# Changing a minibinder against a GxxExxY protein

This site posed a problem of mixed chemistry: leucine, isoleucine and phenylalanine side chains lay among lysines and arginines, whose long hydrocarbon stems end in positive charges. The target was a GxxExxY protein from a Saprospiraceae bacterium, and the binder had 65 residues. Nothing was assayed, so all structures and binding effects are model predictions.

Target: MAENRISELLLKAAFNVHKNVGPGLMTGSYIPCLAYEIRKSGLTVECHKKMPLVYGDLKVNVGYAVDLLVEKRVLVNIKNCEKFSDLDMAKMQTYLKLSGCKMGYLINFNVPTLKTGIRRVLFSHIYKSDAVRTAS

Starting binder: MEFFVPSNFTKEEKKEVDKYLKKYEDLEKKYEKKPKKSDKEELEVLMAGLKVQDYISDQIEKRRQ

The binder's second helix ran across the target's Leu11, Phe15, Lys115 and Arg120, while its first strand lay along the target's Val132 and Arg133. Each mutant was compared with the working design, the best up to that point.

## Leu50Glu

Binder Leu50 packed against the target's Arg120 and hydrogen-bonded to it through the backbone. With Leu50Glu installed, the binder was predicted to be equivalent, and leucine stayed. Glutamate added a salt bridge to that arginine and a hydrogen bond to target Tyr105, gains perhaps offset by the cost of shedding water.

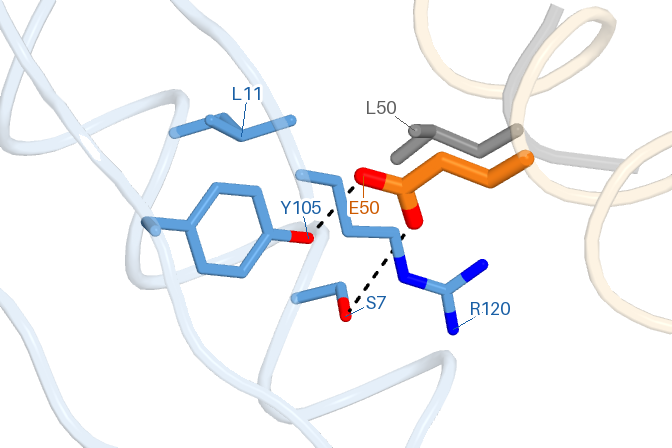
Leu50Glu (old side chain gray, new orange) beside target Ser7, Leu11, Tyr105 and Arg120 (blue). Dashes in these pictures mark polar contacts in a single prediction; only those that persist from model to model count as bonds in the text.

## Asp39Val + Val45Glu

Binder Asp39 touched target Phe15, and binder Val45 touched target Lys115. This mutant appeared in the model to bind far less strongly. Valine kept the phenylalanine contact and glutamate paired with the lysine, but binder Glu42 lost that lysine and binder Lys37 came near its like charge. Neither change could be blamed alone.

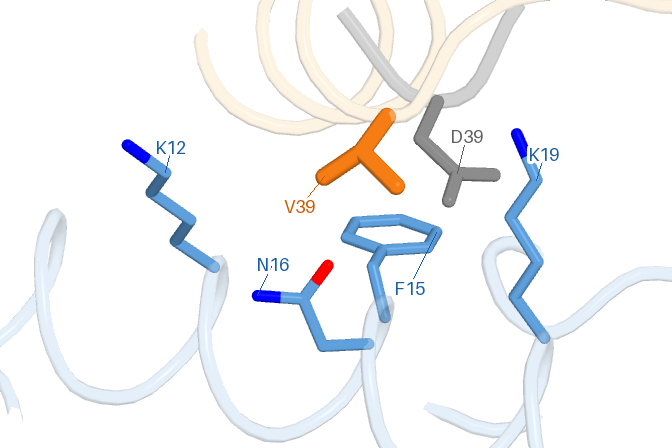
Asp39Val with target Lys12, Phe15, Asn16 and Lys19.

## Glu42Tyr

Binder Glu42 rested against the target's Phe15 and Lys115. The predicted result was that binding deteriorated sharply. No reliable complex emerged, suggesting that a neutral ring could not replace a flexible acid beside the lysine.

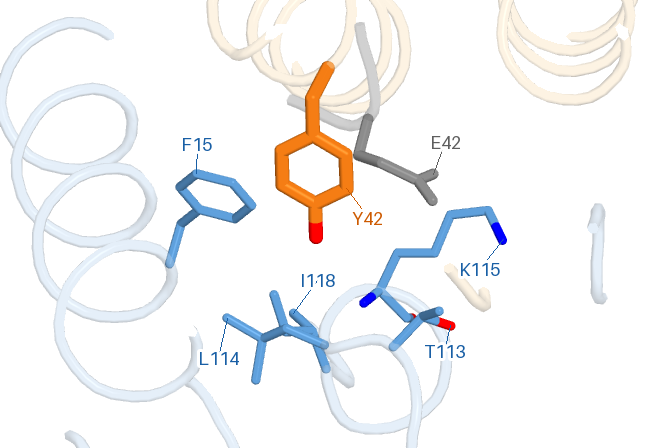
Glu42Tyr with target Phe15, Thr113, Leu114, Lys115 and Ile118.

## Leu43Ala

Binder Leu43 covered the target's Leu11, Lys12 and Phe15. Against the working design, the mutant was computed to bind much more weakly. Its placement was uncertain, probably because a methyl group left this hydrophobic patch uncovered.

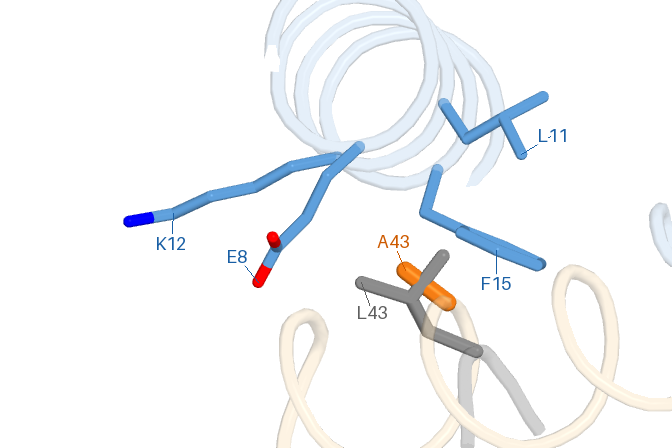
Leu43Ala with target Glu8, Leu11, Lys12 and Phe15.

## Asp54Asn + Arg64Asn

Binder Asp54 formed a salt bridge with target Arg120, and binder Arg64 hydrogen-bonded to target His125. With both changes applied, predicted binding stayed flat, and neither was kept. Asn54 hydrogen-bonded to the arginine and touched target Asn4, while Asn64 made no lasting contact. The salt bridge looked dispensable, although new contacts to target Arg119 may have compensated.

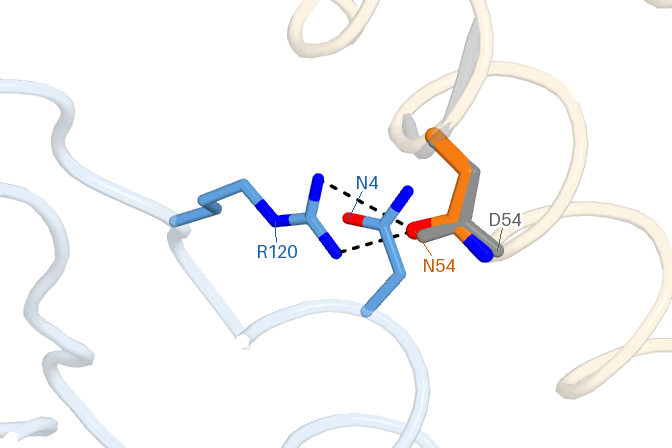
Asp54Asn with target Asn4 and Arg120, the old binder laid onto the new pose.

## Glu42Asp + Leu43Lys

Binder Glu42 and Leu43 both leaned on the target's Phe15. With these changes installed, the binder was expected to be far inferior. It could not be docked with confidence. The shorter acid may have lacked reach, or the lysine may have suited the greasy patch poorly.

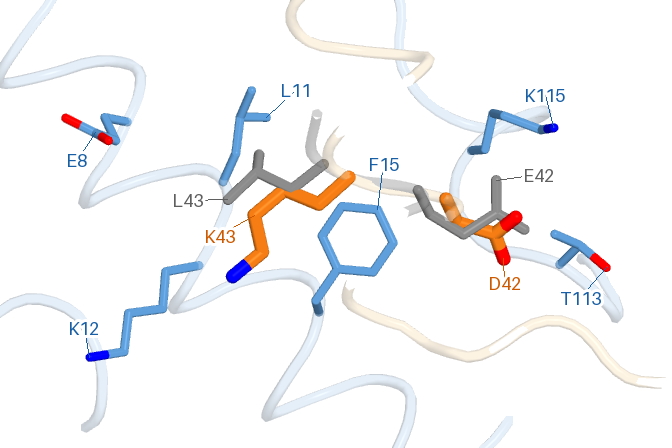
Glu42Asp + Leu43Lys with target Glu8, Leu11, Lys12, Phe15, Thr113 and Lys115.

## Asp18Glu + Leu46Met

Binder Asp18 paired with target Arg133, and binder Leu46 touched target Leu11, Lys115 and Ile118. The mutant seemed, by prediction, to bind more strongly, and it became the working design. Glu18 had no stable contact, while Met46 exchanged target Leu11 for Phe15. Binder Glu2 took over the Arg133 salt bridge, and binder Phe3 moved its backbone hydrogen bond from target Arg133 to Thr134. Methionine's flexibility or the shifted strand may have helped, but the changes were never separated.

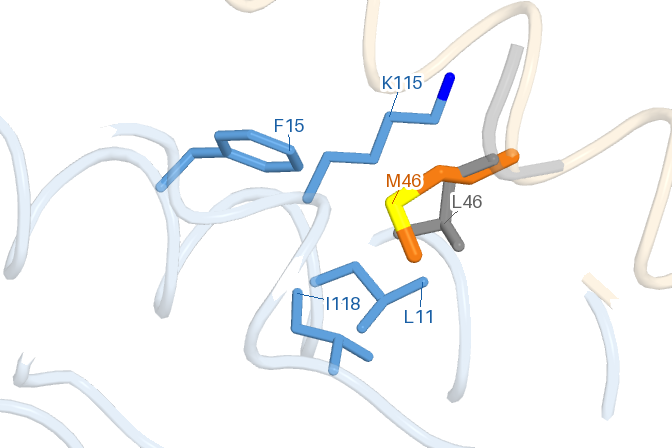
Leu46Met with target Leu11, Phe15, Lys115 and Ile118.

## Phe3Tyr

Binder Phe3 now packed on target Thr134 as well as pairing with its backbone. The computed verdict was a steep fall in binding. Tyrosine paired with target Arg133 instead, and binder Glu2 traded that arginine for Arg119. The added hydroxyl may have disfavored the strand's new alignment.

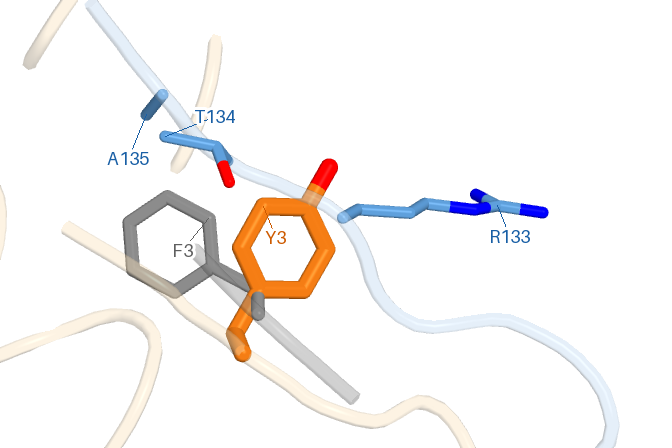
Phe3Tyr with target Arg133, Thr134 and Ala135.

## Phe3Trp + Leu50Lys

Binder Phe3 lay against target Thr134, and binder Leu50 against target Arg120. Next to the working design, this mutant was modelled as binding far more weakly. No dependable pose was found. A bulkier ring on the strand or a positive charge facing arginine could each have been responsible.

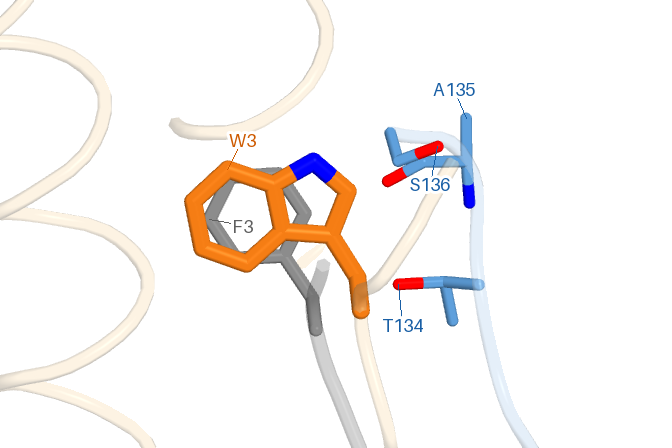
Phe3Trp with target Thr134, Ala135 and Ser136, the mutant laid onto the earlier design's pose.

## Ser7Trp + Met47Arg

The binder's Ser7, in a loop, hydrogen-bonded to the backbone of target Asp130, and binder Met47 touched target Glu8. When both were changed, predicted binding dropped heavily. The complex was too uncertain to interpret, though tryptophan necessarily removed serine's hydrogen-bonding hydroxyl.

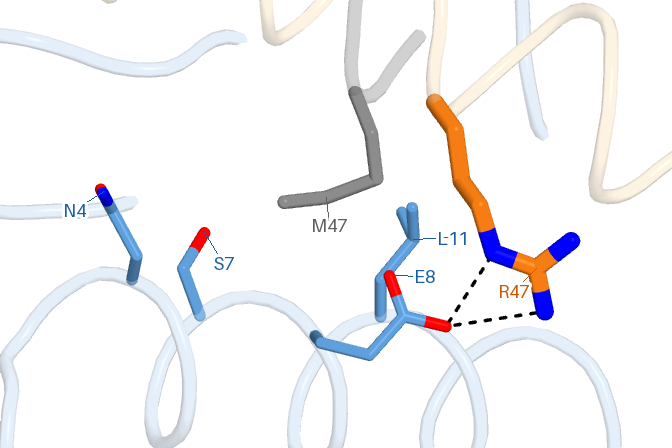
Met47Arg with target Asn4, Ser7, Glu8 and Leu11.

## Glu42Leu + Gln53Lys

Binder Glu42 contacted target Phe15 and Lys115, while binder Gln53 hydrogen-bonded to target Arg120. With this pair in place, the model gave a much inferior binder and no trustworthy arrangement. Losing an acid and adding a base plausibly both hurt against such a positive surface.

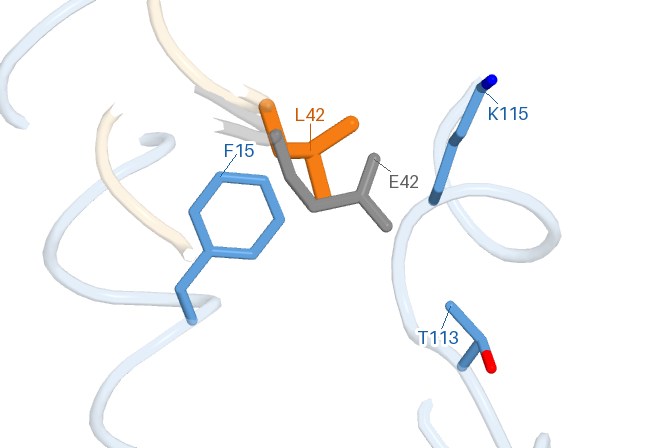
Glu42Leu with target Phe15, Thr113 and Lys115.

## Leu50Tyr

Binder Leu50 still sat against the target's Arg120. The tyrosine mutant appeared to bind about as strongly in the model, so it was not adopted. Its ring also reached target Leu11 and Tyr105. The position evidently had room, but extra contact brought no predicted gain.

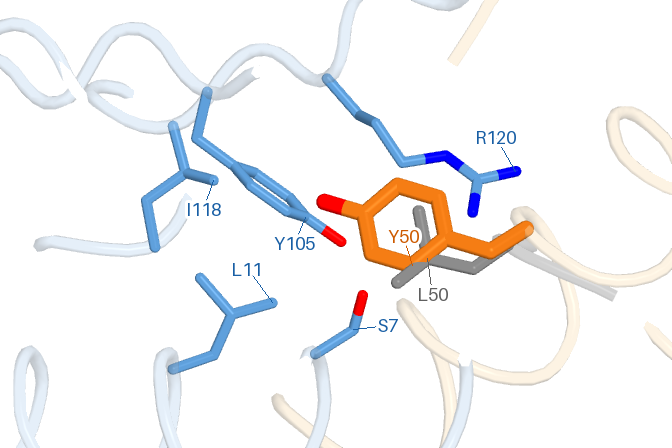
Leu50Tyr with target Ser7, Leu11, Tyr105, Ile118 and Arg120.

## Glu2Tyr + Leu50Val

Binder Glu2 formed a salt bridge with target Arg133, and binder Leu50 met target Arg120. The prediction here was that binding deteriorated greatly. Both new residues still touched their arginines, but the salt bridge and position 50's backbone hydrogen bond were gone. Either loss might have mattered.

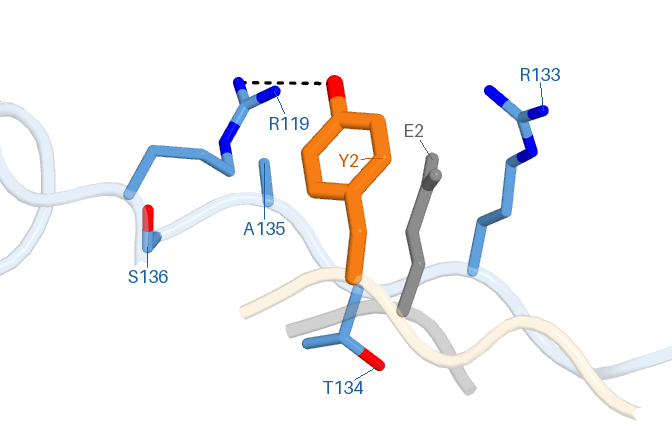
Glu2Tyr with target Arg119, Arg133, Thr134, Ala135 and Ser136.

## Val5Ile + Leu50Asn

Binder Val5 paired backbones with target Val132, and binder Leu50 adjoined target Arg120. Compared with the working design, the mutant was predicted to bind more weakly. Isoleucine added contact with target Thr134, and asparagine hydrogen-bonded to target Tyr105. However, binder Leu43 came off target Phe15, possibly costing more than was gained.

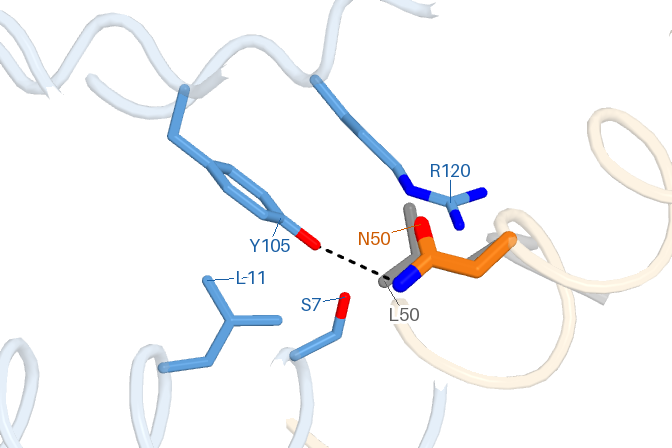
Leu50Asn with target Ser7, Leu11, Tyr105 and Arg120.

## Phe4Tyr + Leu50Gln

Binder Phe4 touched target Lys128 and Arg133, and binder Leu50 touched target Arg120. Once these changes were applied, computed binding went down. Tyrosine swapped target Arg133 for Ala131, and glutamine hydrogen-bonded to target Tyr105. The likelier costs lay elsewhere: binder Ser7 released target Asp130, and binder Leu43 again left Phe15.

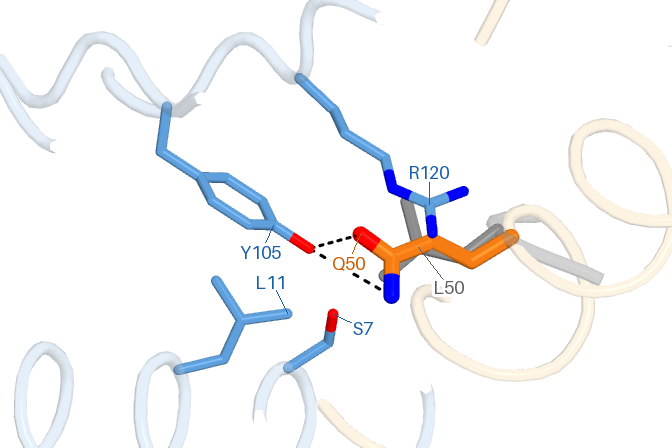
Leu50Gln with target Ser7, Leu11, Tyr105 and Arg120.

## Phe3Gln + Leu21Ile

Binder Phe3 packed against target Thr134, whereas binder Leu21 had no consistent partner. With both replaced, the binder was predicted to be inferior. Glutamine kept the backbone pairing but lost the packing, and isoleucine only grazed target Thr134 and Ser136. Phenylalanine's particular fit may have mattered, although this pair could not establish that.

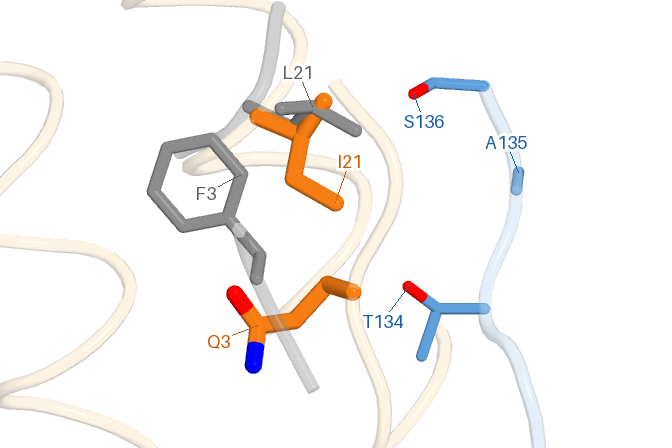
Phe3Gln + Leu21Ile with target Thr134, Ala135 and Ser136.

## Gln53Met

Binder Gln53 hydrogen-bonded to the target's Arg120. In the model, the methionine mutant seemed to bind more strongly, and it became the working design. Met53 packed against the arginine and hydrogen-bonded to it through the backbone, so its nonpolar side chain probably suited the arginine's stem. New salt bridges also joined binder Glu2 to target Arg119 and binder Asp39 to target Lys19.

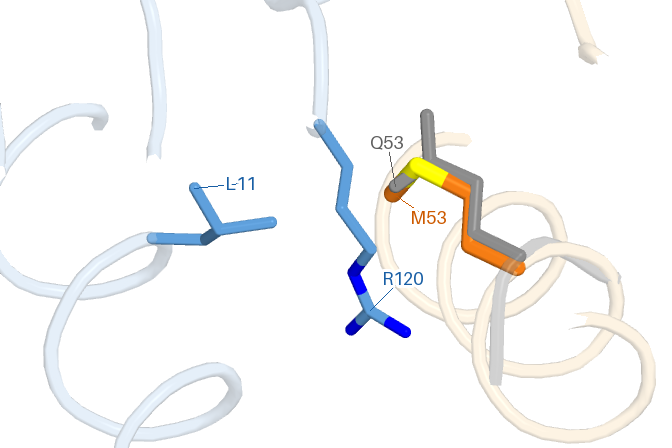
Gln53Met with target Leu11 and Arg120, the old binder laid onto the new pose.

## Asp54Gly

Binder Asp54 touched target Asn4 and formed a salt bridge with target Arg120. The modelled outcome was a large loss of binding. Glycine scarcely reached either partner. Since asparagine had been tolerated in an earlier pair, the cause was probably the missing polar side chain or a loosened helix, more than charge alone.

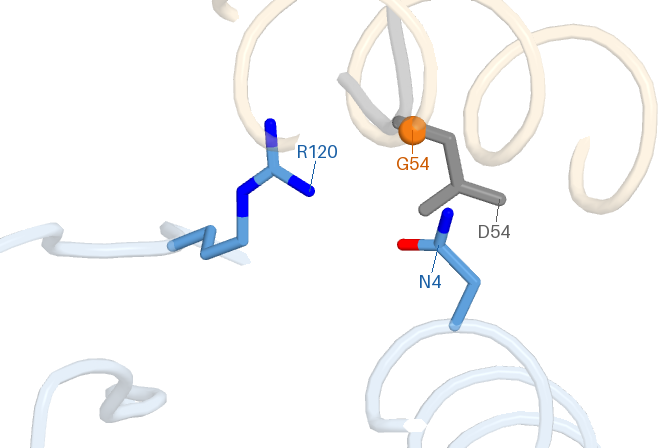
Asp54Gly with target Asn4 and Arg120.

## What the target wants

The best design carried Asp18Glu + Leu46Met + Gln53Met. It was predicted to bind better than the starting binder, with a confidently modelled interface.

Final binder: MEFFVPSNFTKEEKKEVEKYLKKYEDLEKKYEKKPKKSDKEELEVMMAGLKVMDYISDQIEKRRQ

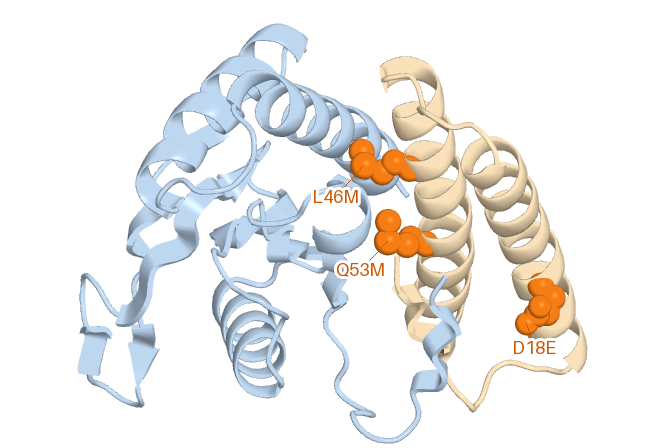
The final complex, with the target pale blue, the binder pale orange and the changed side chains as orange spheres.

The predictions favored substantial hydrophobic side chains at binder positions 43 and 46, over the patch around the target's Phe15. Leucine served at 43 and methionine at 46, though the latter was tested only alongside Asp18Glu. Every mutant that replaced the neighboring binder Glu42 fared far worse.

Around the target's Arg120, the predictions favored methionine at binder position 53 and a hydrogen-bonding side chain at 54. Binder position 50 accepted leucine, glutamate or tyrosine about equally. On the binder's strand, they favored keeping Phe3, the backbone pairing of Val5, and an acid at position 2 near target Arg119 and Arg133.

The changes to avoid were stripping the side chain at binder position 43 or 54 and putting tyrosine at 3 or 42. New positive charges also looked risky, although each was tested with a second change. An added salt bridge or hydrogen bond was often not enough to improve predicted binding.